A nanobody against glycine cleavage system H protein

The starting design is a nanobody modelled against the strands and an adjoining loop of glycine cleavage system H protein. Nothing was measured: all structures and effects on binding are computed predictions.

Target sequence: MTSVRYTKDHEYVRVEGDVAVVGISDYAQQQLGDVVFVELPEIGKVVTKGGEAAVVESVKAASEVYAPLSGEVVEVNSELEGAPGLVNEAPEGKGWFMKLKLSNPAELDELLNEHAYKDFLDTLA

Starting nanobody: QVQLVESGGGSVQAGGSLRLSCAASGVISSIYLQGWFRQAPGKQREFVAAIKISNGRTYYADSVKGRFTITRDNAKNTMYLQMDSLKPEDTAVYYCNASGRDSYGELQRYWGQGTQVTVSS

Modelled complex:
């Protein structure tokens, strides 16, 4: 129940029951550089897999964060509003973005496990 | 489209103050974040400060916290950076910046042409 899955757009998912914790991977925060602002979705927003869910702004760029799974936003990490650098410091820990109540748990099977994600990253170099 | 014009740069002795202005024109309603970046010769551009337009929340780089204050006058569509207790390390070209969405919904960043700030010891 603590395994992490990834998208090719560098979002991650950690499932806790019927809720998925979502953020960006360590690779993504490295590519972005220093994060200065995060725009989080409204609680209650319904997202579809691959749809727009959040915005991350760094010194280098502004980027969309896409929903890795379909569901409803039930929680957001309000600490990122005051401390966006948590995305750099602990992207897969305290730097989480949102929690989704999943509408289609079978979509998890489409995501990369940790090993497959590492192999995918090796193809990008 | 959004156009940004900086003003207020200049030379000052260490310990002094300057106030930068950034006037925005064009499709202002599409902007959600305004801020300042700076670039010293031979260095990478670095973040200075930002203000979220919807609620006025401010963000500062650690190097300027307590010395710089960002504010925005919504009626004039103008953002300000008050720079107090200036140090020679603050010498740079300061760029006004805004983030928003274009008519297609795509994220866009807009930049001014920059204003020089020089702090002599």
């Amino acid at each position: 129940m603590t395994s992490v899955r990834y998208t090719k757009d560098h979002e991650y998912v950690r499932v806790e029951g019927d809720v998925a914790v979502v953020g960006i991977s360590d690779y993504a925060q490295q590519q972005l550089g220093d994060v200065v602002f995060v725009e989080l979705p409204e609680i209650g927003k319904v997202v579809t897999k691959g749809g727009e869910a959040a915005v991350v702004e760094s010194v280098k760029a502004a980027s969309e964060v896409y929903a890795p799974l379909s569901g409803e936003v039930v929680e957001v990490n309000s600490e990122l509003e005051g401390a966006p650098g948590l995305v750099n410091e602990a992207p897969e820990g305290k730097g989480w973005f949102m929690k989704l109540k999943l509408s289609n748990p079978a979509e998890l099977d489409e995501l990369l496990n940790e090993h497959a994600y590492k192999d995918f990253l090796d193809t990008l170099a | 489209q959004v156009q940004l014009v900086e003003s207020g740069g200049g030379s000052v002795q260490a310990g002094g103050s300057l106030r930068l202005s950034c006037a925005a024109s064009g499709v202002i309603s599409s902007i959600y974040l305004q801020g300042w970046f700076r670039q010293a010769p031979g260095k990478q551009r670095e973040f200075v400060a930002a203000i979220k337009i919807s609620n006025g929340r401010t963000y500062y780089a650690d190097s300027v916290k307590g010395r710089f204050t960002i504010t925005r006058d919504n009626a004039k569509n103008t953002m300000y950076l008050q720079m107090d207790s200036l140090k020679p390390e603050d010498t740079a070209v300061y760029y006004c910046n805004a983030s928003g969405r274009d008519s297609y919904g795509e994220l866009q960043r807009y930049w001014g042409q920059g204003t020089q700030v020089t702090v002599s010891s």

Numbering runs sequentially along each chain. The nanobody's Tyr32, Leu33, Lys52 and Tyr59 gather around target Phe37, while its framework touches target Val36 and Val59. CDR3 lies along the target from Val55 to Glu64. Every substitution is in the nanobody, and each mutant is built from and compared with the best design so far.

The first mutant combines Arg57 to Lys in CDR2 with Ser99 to Pro, Arg101 to Tyr and Arg109 to Ile in CDR3, and is expected to be a much weaker binder. No reliable pose emerges. The new CDR3 side chains cannot reproduce the serine's hydrogen bond or the arginines' salt bridges to target Glu57 and Glu64, a plausible collective cause.

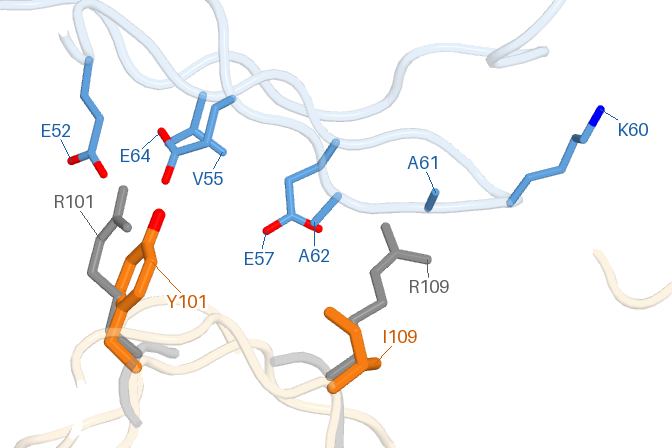
Arg109 to Ile and Arg101 to Tyr, overlaid on the earlier pose near target Glu57 and Glu64, with old side chains gray, new ones orange and target residues blue. Each close-up shows one of several predicted models, with close polar atoms joined by dashes; the text follows the consensus of the predictions, so the two can differ.

Together, Leu33 to Phe in CDR1, Arg57 to Lys and Tyr59 to Glu in CDR2, and Leu107 to Ile in CDR3 are predicted to improve binding. Phe33 keeps the leucine's contacts with target Phe37 and Glu57 and adds Glu39 and Val55, as a broader side chain might. Nanobody Tyr32 shifts from the former pair to the latter. Lys57 moves from target Glu81 to Phe37, Glu59 adds target Val36, and Ile107 gives up target Ser63. No single substitution can be credited, and all are carried forward.

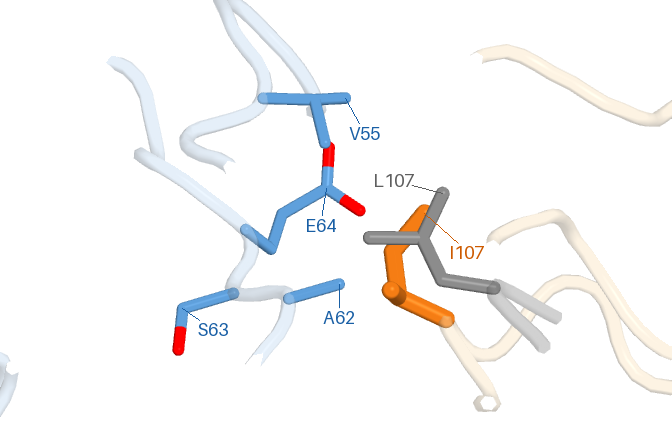
Leu107 to Ile beside target Val55, Ala62, Ser63 and Glu64.

Lys57 to Leu is expected to reduce affinity. This CDR2 side chain trades target Phe37 for Glu81, while nanobody Lys52 loses its salt bridge to Glu81 and CDR1 loses some packing. A positive charge may suit this acidic neighborhood better.

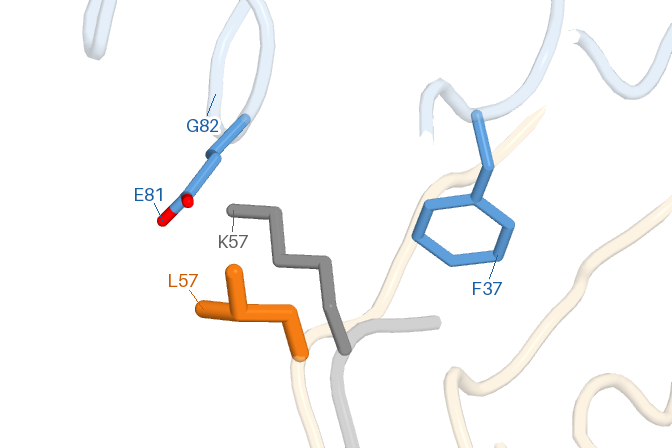
Lys57 to Leu near target Phe37 and Glu81.

A mutant with Tyr32 to Phe, Glu59 to Arg, Gly105 to Tyr and Arg109 to Tyr, spanning all three CDRs, is predicted to impair binding severely. Its placement is uncertain. Arg109 had paired with target Glu57 and hydrogen-bonded to the backbone of Ser58, Val59 and Lys60. Tyrosine cannot supply that network, though the other substitutions may also contribute.

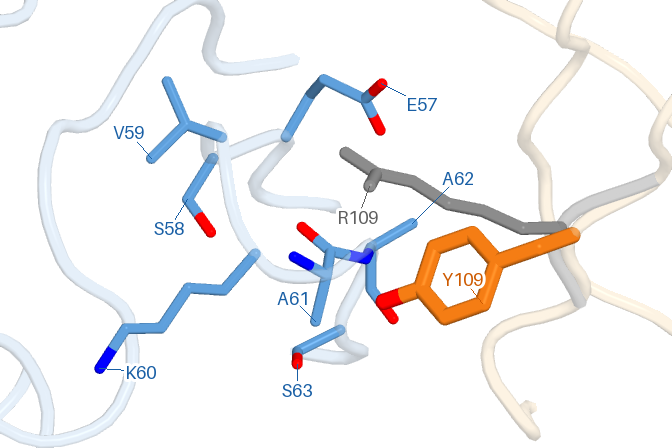
Arg109 to Tyr, overlaid on the earlier pose beside target Glu57 to Ser63.

Tyr32 to Trp, joined by Asn97 to Lys, Ser99 to Gly and Arg101 to Gln in CDR3, is expected to reduce affinity greatly. The nanobody docks differently, with Trp32 leaving target Glu39 and Val55 for Pro84. Lys97 forms a salt bridge with target Glu57, but the serine's hydrogen bond to it is gone, as are the arginine's bridges to target Glu52 and Glu64.

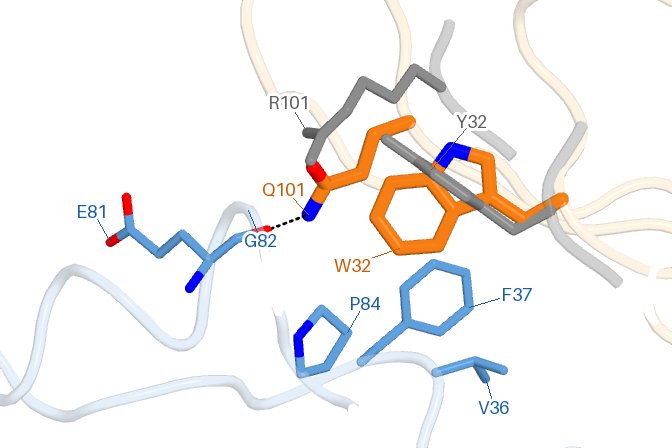
Tyr32 to Trp and Arg101 to Gln near target Phe37, Glu81 and Pro84, with the old binder overlaid on the new pose.

Combining Lys52 to Pro in CDR2 with Asn97 to Ser, Ser99 to Asn and Arg109 to Leu gives what is expected to be a far weaker binder. No dependable pose is found. Lys52 had bridged target Glu39 and Glu81 and bonded to the Val38 backbone, so removing it along with Arg109 probably loosens both CDR2 and CDR3.

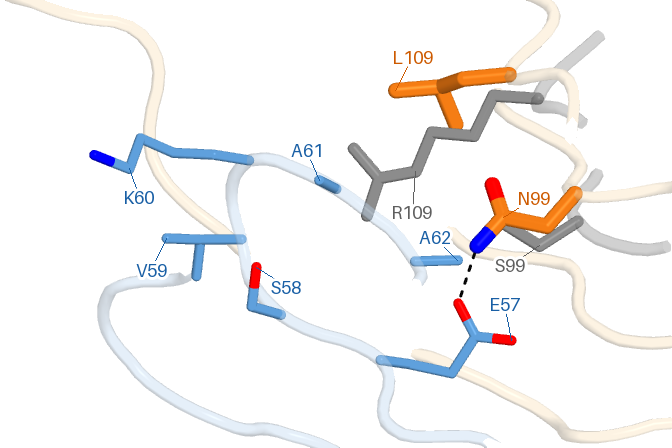
Arg109 to Leu and Ser99 to Asn near target Glu57 to Ala62.

Tyr32 to Val, in CDR1, is predicted to impair binding. Valine still touches target Glu39 but no longer Val55, perhaps because it is too short to reach that hydrophobic side chain.

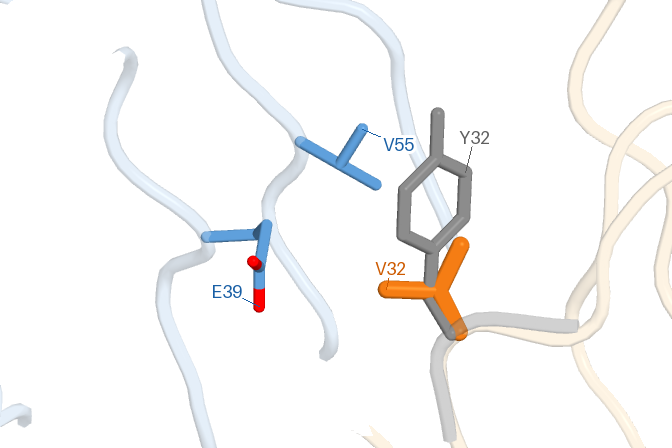
Tyr32 to Val beside target Glu39 and Val55.

With Phe33 to Tyr, the nanobody is expected to be a much weaker binder. The ring retains target Phe37 but loses Glu39, Val55 and Glu57, and neighboring contacts rearrange. The only chemical difference is a hydroxyl, which suggests that this site has little room for a polar tip.

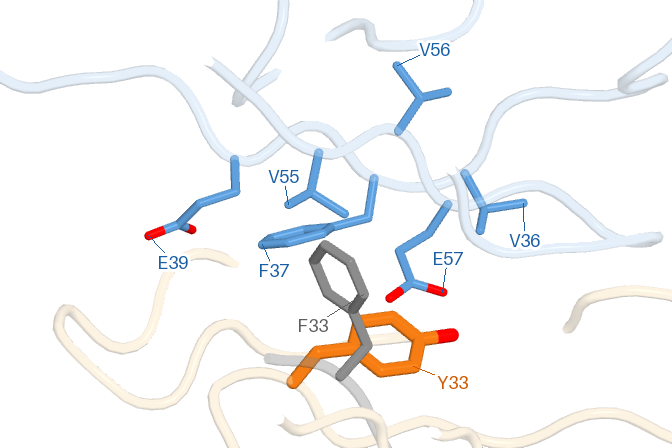
Phe33 to Tyr among target Phe37, Glu39, Val55 and Glu57.

Tyr32 to Leu is expected to enhance affinity. Leucine lets go of target Glu39 and keeps Val55, the reverse of valine, while nanobody Lys57 gains contact with target Glu81. A nonpolar side chain long enough to meet Val55 seems to suit the position, and Leu32 is carried forward.

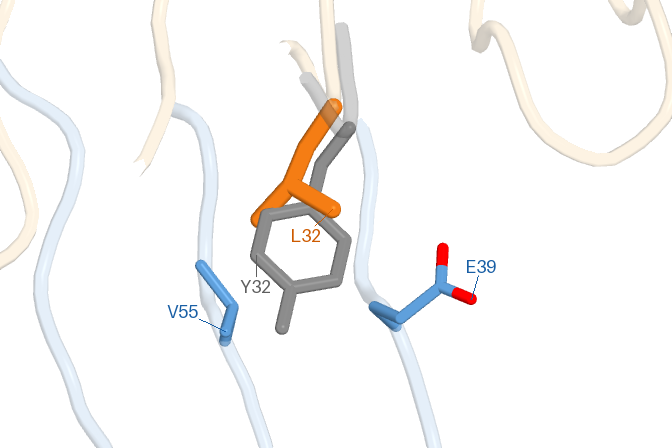
Tyr32 to Leu beside target Glu39 and Val55.

Leu32 to Tyr and Phe33 to Leu, with Glu106 to Arg and Ile107 to Pro in CDR3, are predicted to impair binding greatly. The complex cannot be placed with confidence. Glu106 had no lasting contact, but the other original side chains all rested on target Val55, so disrupted packing there is a possible cause.

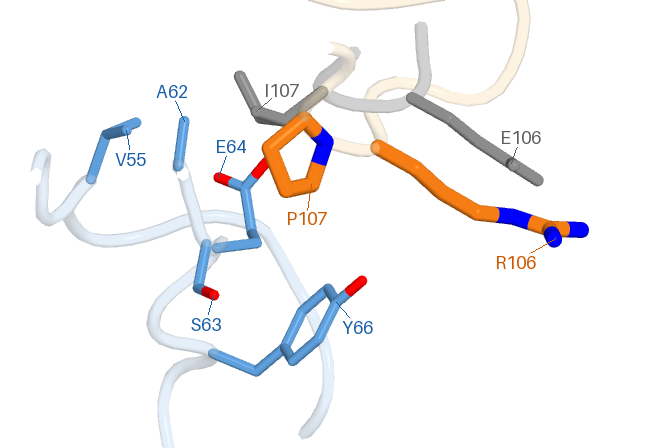
Ile107 to Pro and Glu106 to Arg, overlaid on the earlier pose near target Val55, Ala62 and Glu64.

Ile28 to Thr is predicted to leave binding about the same. Neither side chain at this CDR1 position engages the target steadily, and isoleucine stays.

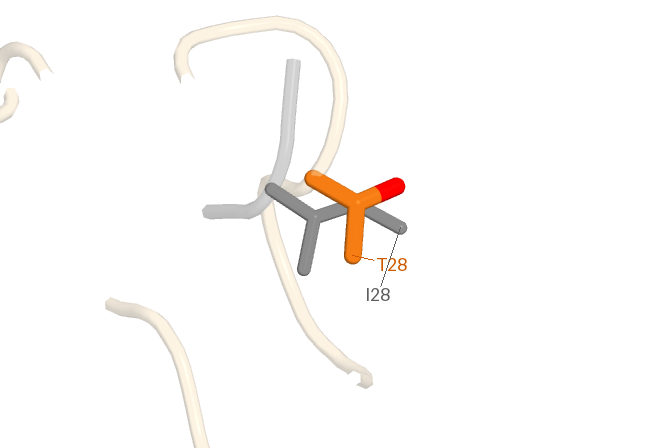
Ile28 to Thr, with no target residue close enough to draw.

Ser99 to Gly is expected to reduce affinity sharply. The hydrogen bond to target Glu57 disappears, and glycine makes no stable contact in its place. Tested alone, this substitution points to the value of the small hydroxyl, although glycine may also make CDR3 more flexible.

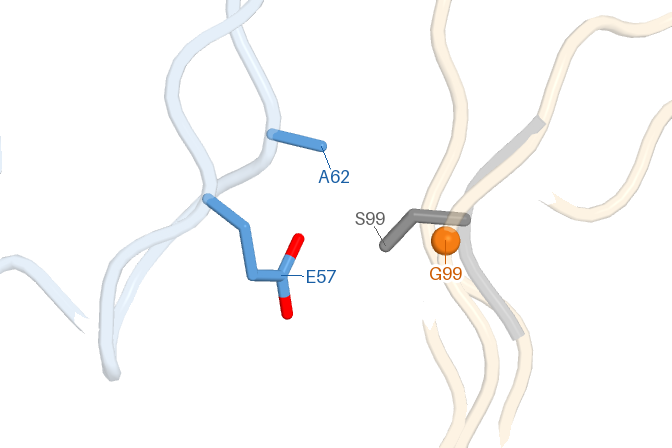
Ser99 to Gly near target Glu57 and Ala62.

For Gln34 to Met, affinity is expected to be essentially unchanged. Despite adjoining nanobody Phe33, neither residue makes persistent contact with the target, and glutamine is retained.

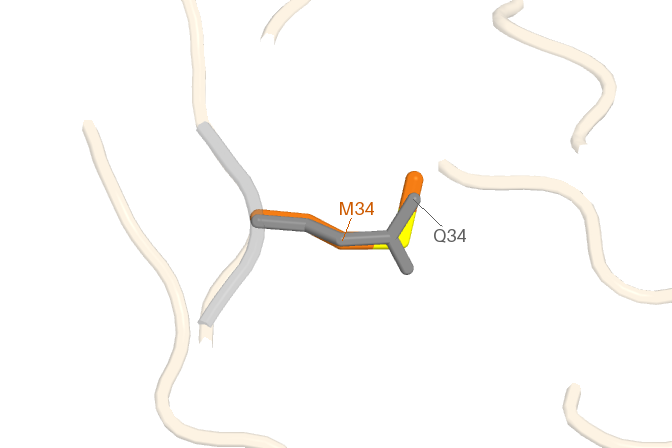
Gln34 to Met, with no target residue near enough to show.

The mutant carrying Phe33 to Tyr, Ile51 to Leu, Lys57 to Leu and Arg101 to Glu is expected to be a far weaker binder. It has no convincing pose. Ile51, in CDR2, only grazed target Phe37, but Tyr33 and Leu57 were each unfavorable alone. Glu101 also puts a negative charge where arginine paired with target Glu52 and Glu64, inviting repulsion.

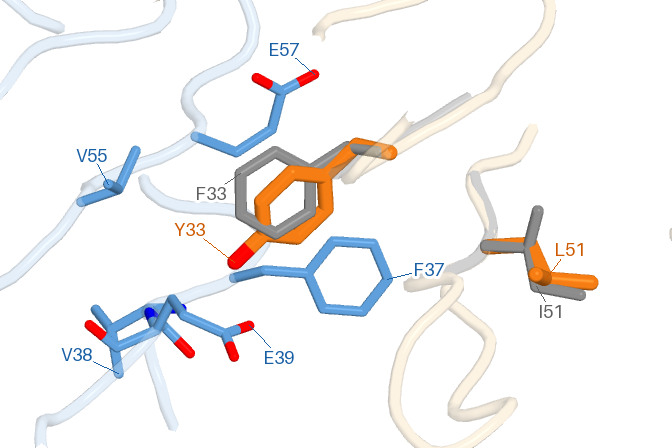
Phe33 to Tyr and Ile51 to Leu, overlaid on the earlier pose near target Phe37, Glu39 and Val55.

Leu32 to Met, Asn55 to Phe, Glu59 to His and Ser99 to Leu together are predicted to impair binding severely. In CDR2, His59 preserves the packing on target Val36 and Phe37, but Phe55 loses the asparagine's hydrogen bond to target Glu81. Met32 only brushes target Val55, and Leu99 exchanges the bond to target Glu57 for contact with Ala62. These losses may add up.

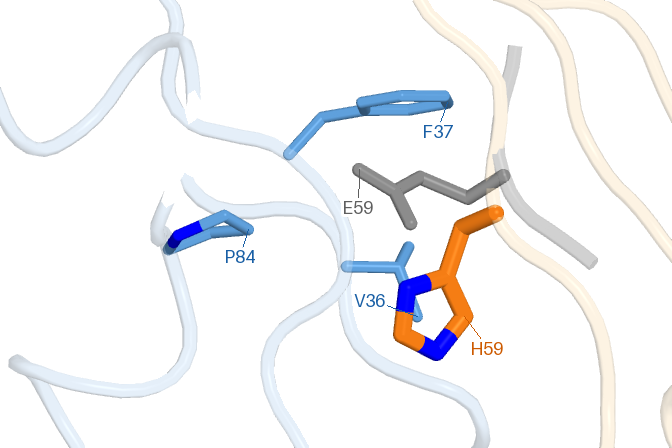
Glu59 to His near target Val36, Phe37 and Pro84.

A large reduction in affinity is expected from Phe33 to Leu, Glu59 to Tyr, Ile107 to Ala and Gln108 to Arg. No trustworthy pose results. Gln108 had no regular partner, whereas Phe33 and Ile107 both covered target Val55. Shrinking both may leave that hydrophobic patch poorly filled.

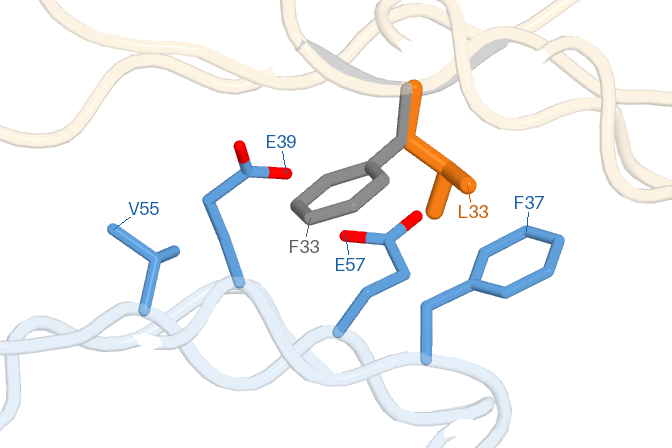
Phe33 to Leu, overlaid on the earlier pose among target Phe37, Glu39, Val55 and Glu57.

Ala50 to Trp and Thr58 to Ile in CDR2, with Arg101 to Lys and Gly105 to His in CDR3, are predicted to impair binding greatly. The docking is unresolved. Ala50 sat against target Phe37, where tryptophan may be too bulky, and lysine may not span target Glu52 and Glu64 as arginine did. Thr58 and Gly105 had only marginal contacts.

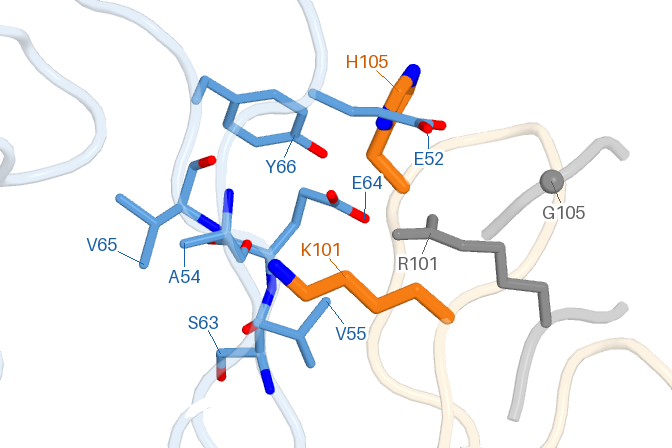
Arg101 to Lys and Gly105 to His, overlaid on the earlier pose near target Glu52, Val55 and Glu64.

Leu32 to Tyr, Phe33 to Leu, Lys52 to Ile and Glu59 to Tyr are expected to yield a much weaker binder. Again the pose is uncertain. Apart from Ile52, these restore starting residues. Isoleucine cannot form the lysine's salt bridges to target Glu39 and Glu81, though its share of the loss is unknown.

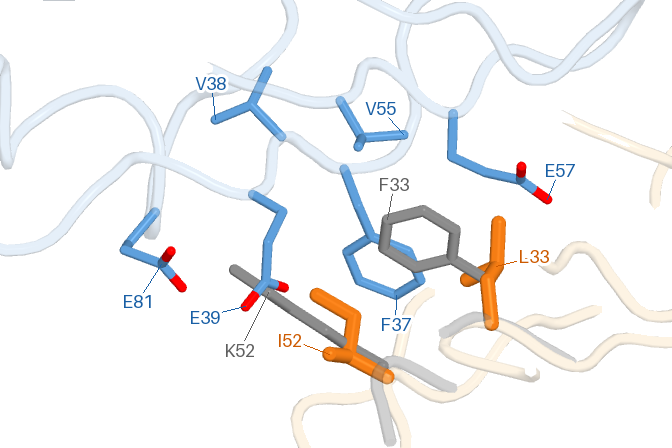
Phe33 to Leu and Lys52 to Ile, overlaid on the earlier pose near target Phe37, Glu39 and Glu81.

The best design overall carries Tyr32 to Leu, Leu33 to Phe, Arg57 to Lys, Tyr59 to Glu and Leu107 to Ile. It is expected to be a much stronger binder than the start, with moderate confidence in the modelled interface.

Final nanobody: QVQLVESGGGSVQAGGSLRLSCAASGVISSILFQGWFRQAPGKQREFVAAIKISNGKTEYADSVKGRFTITRDNAKNTMYLQMDSLKPEDTAVYYCNASGRDSYGEIQRYWGQGTQVTVSS

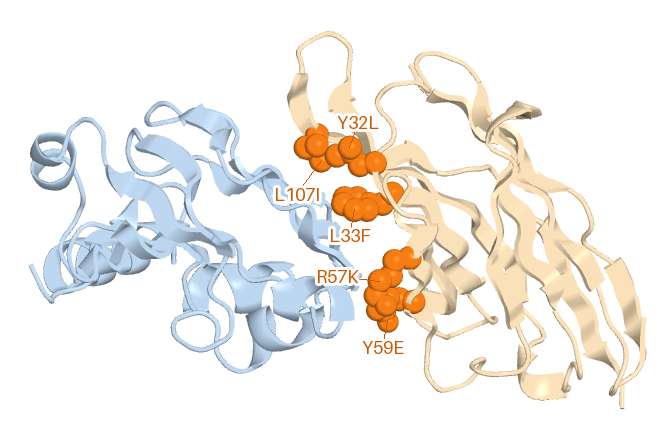
The final complex, with the target pale blue, the nanobody pale orange and side chains that differ from the start as orange spheres.

The predictions favor nonpolar packing on target Phe37 and Val55, bordered by partners for the target's glutamates. Single substitutions support the nanobody's Leu32 for reaching Val55, Phe33 for spanning both hydrophobic residues, Lys57 beside Glu81 and Ser99 for bonding to Glu57. Evidence is less direct, coming from contacts and combined mutants, for keeping nanobody position 50 small and 107 hydrophobic. The same goes for Lys52 facing target Glu39 and Glu81, Arg101 facing Glu52 and Glu64, and Arg109 holding Glu57 and the adjacent backbone. The predictions disfavor valine at nanobody position 32, tyrosine at 33, leucine at 57, glycine at 99, and combinations that strip positive charge from this acidic surface.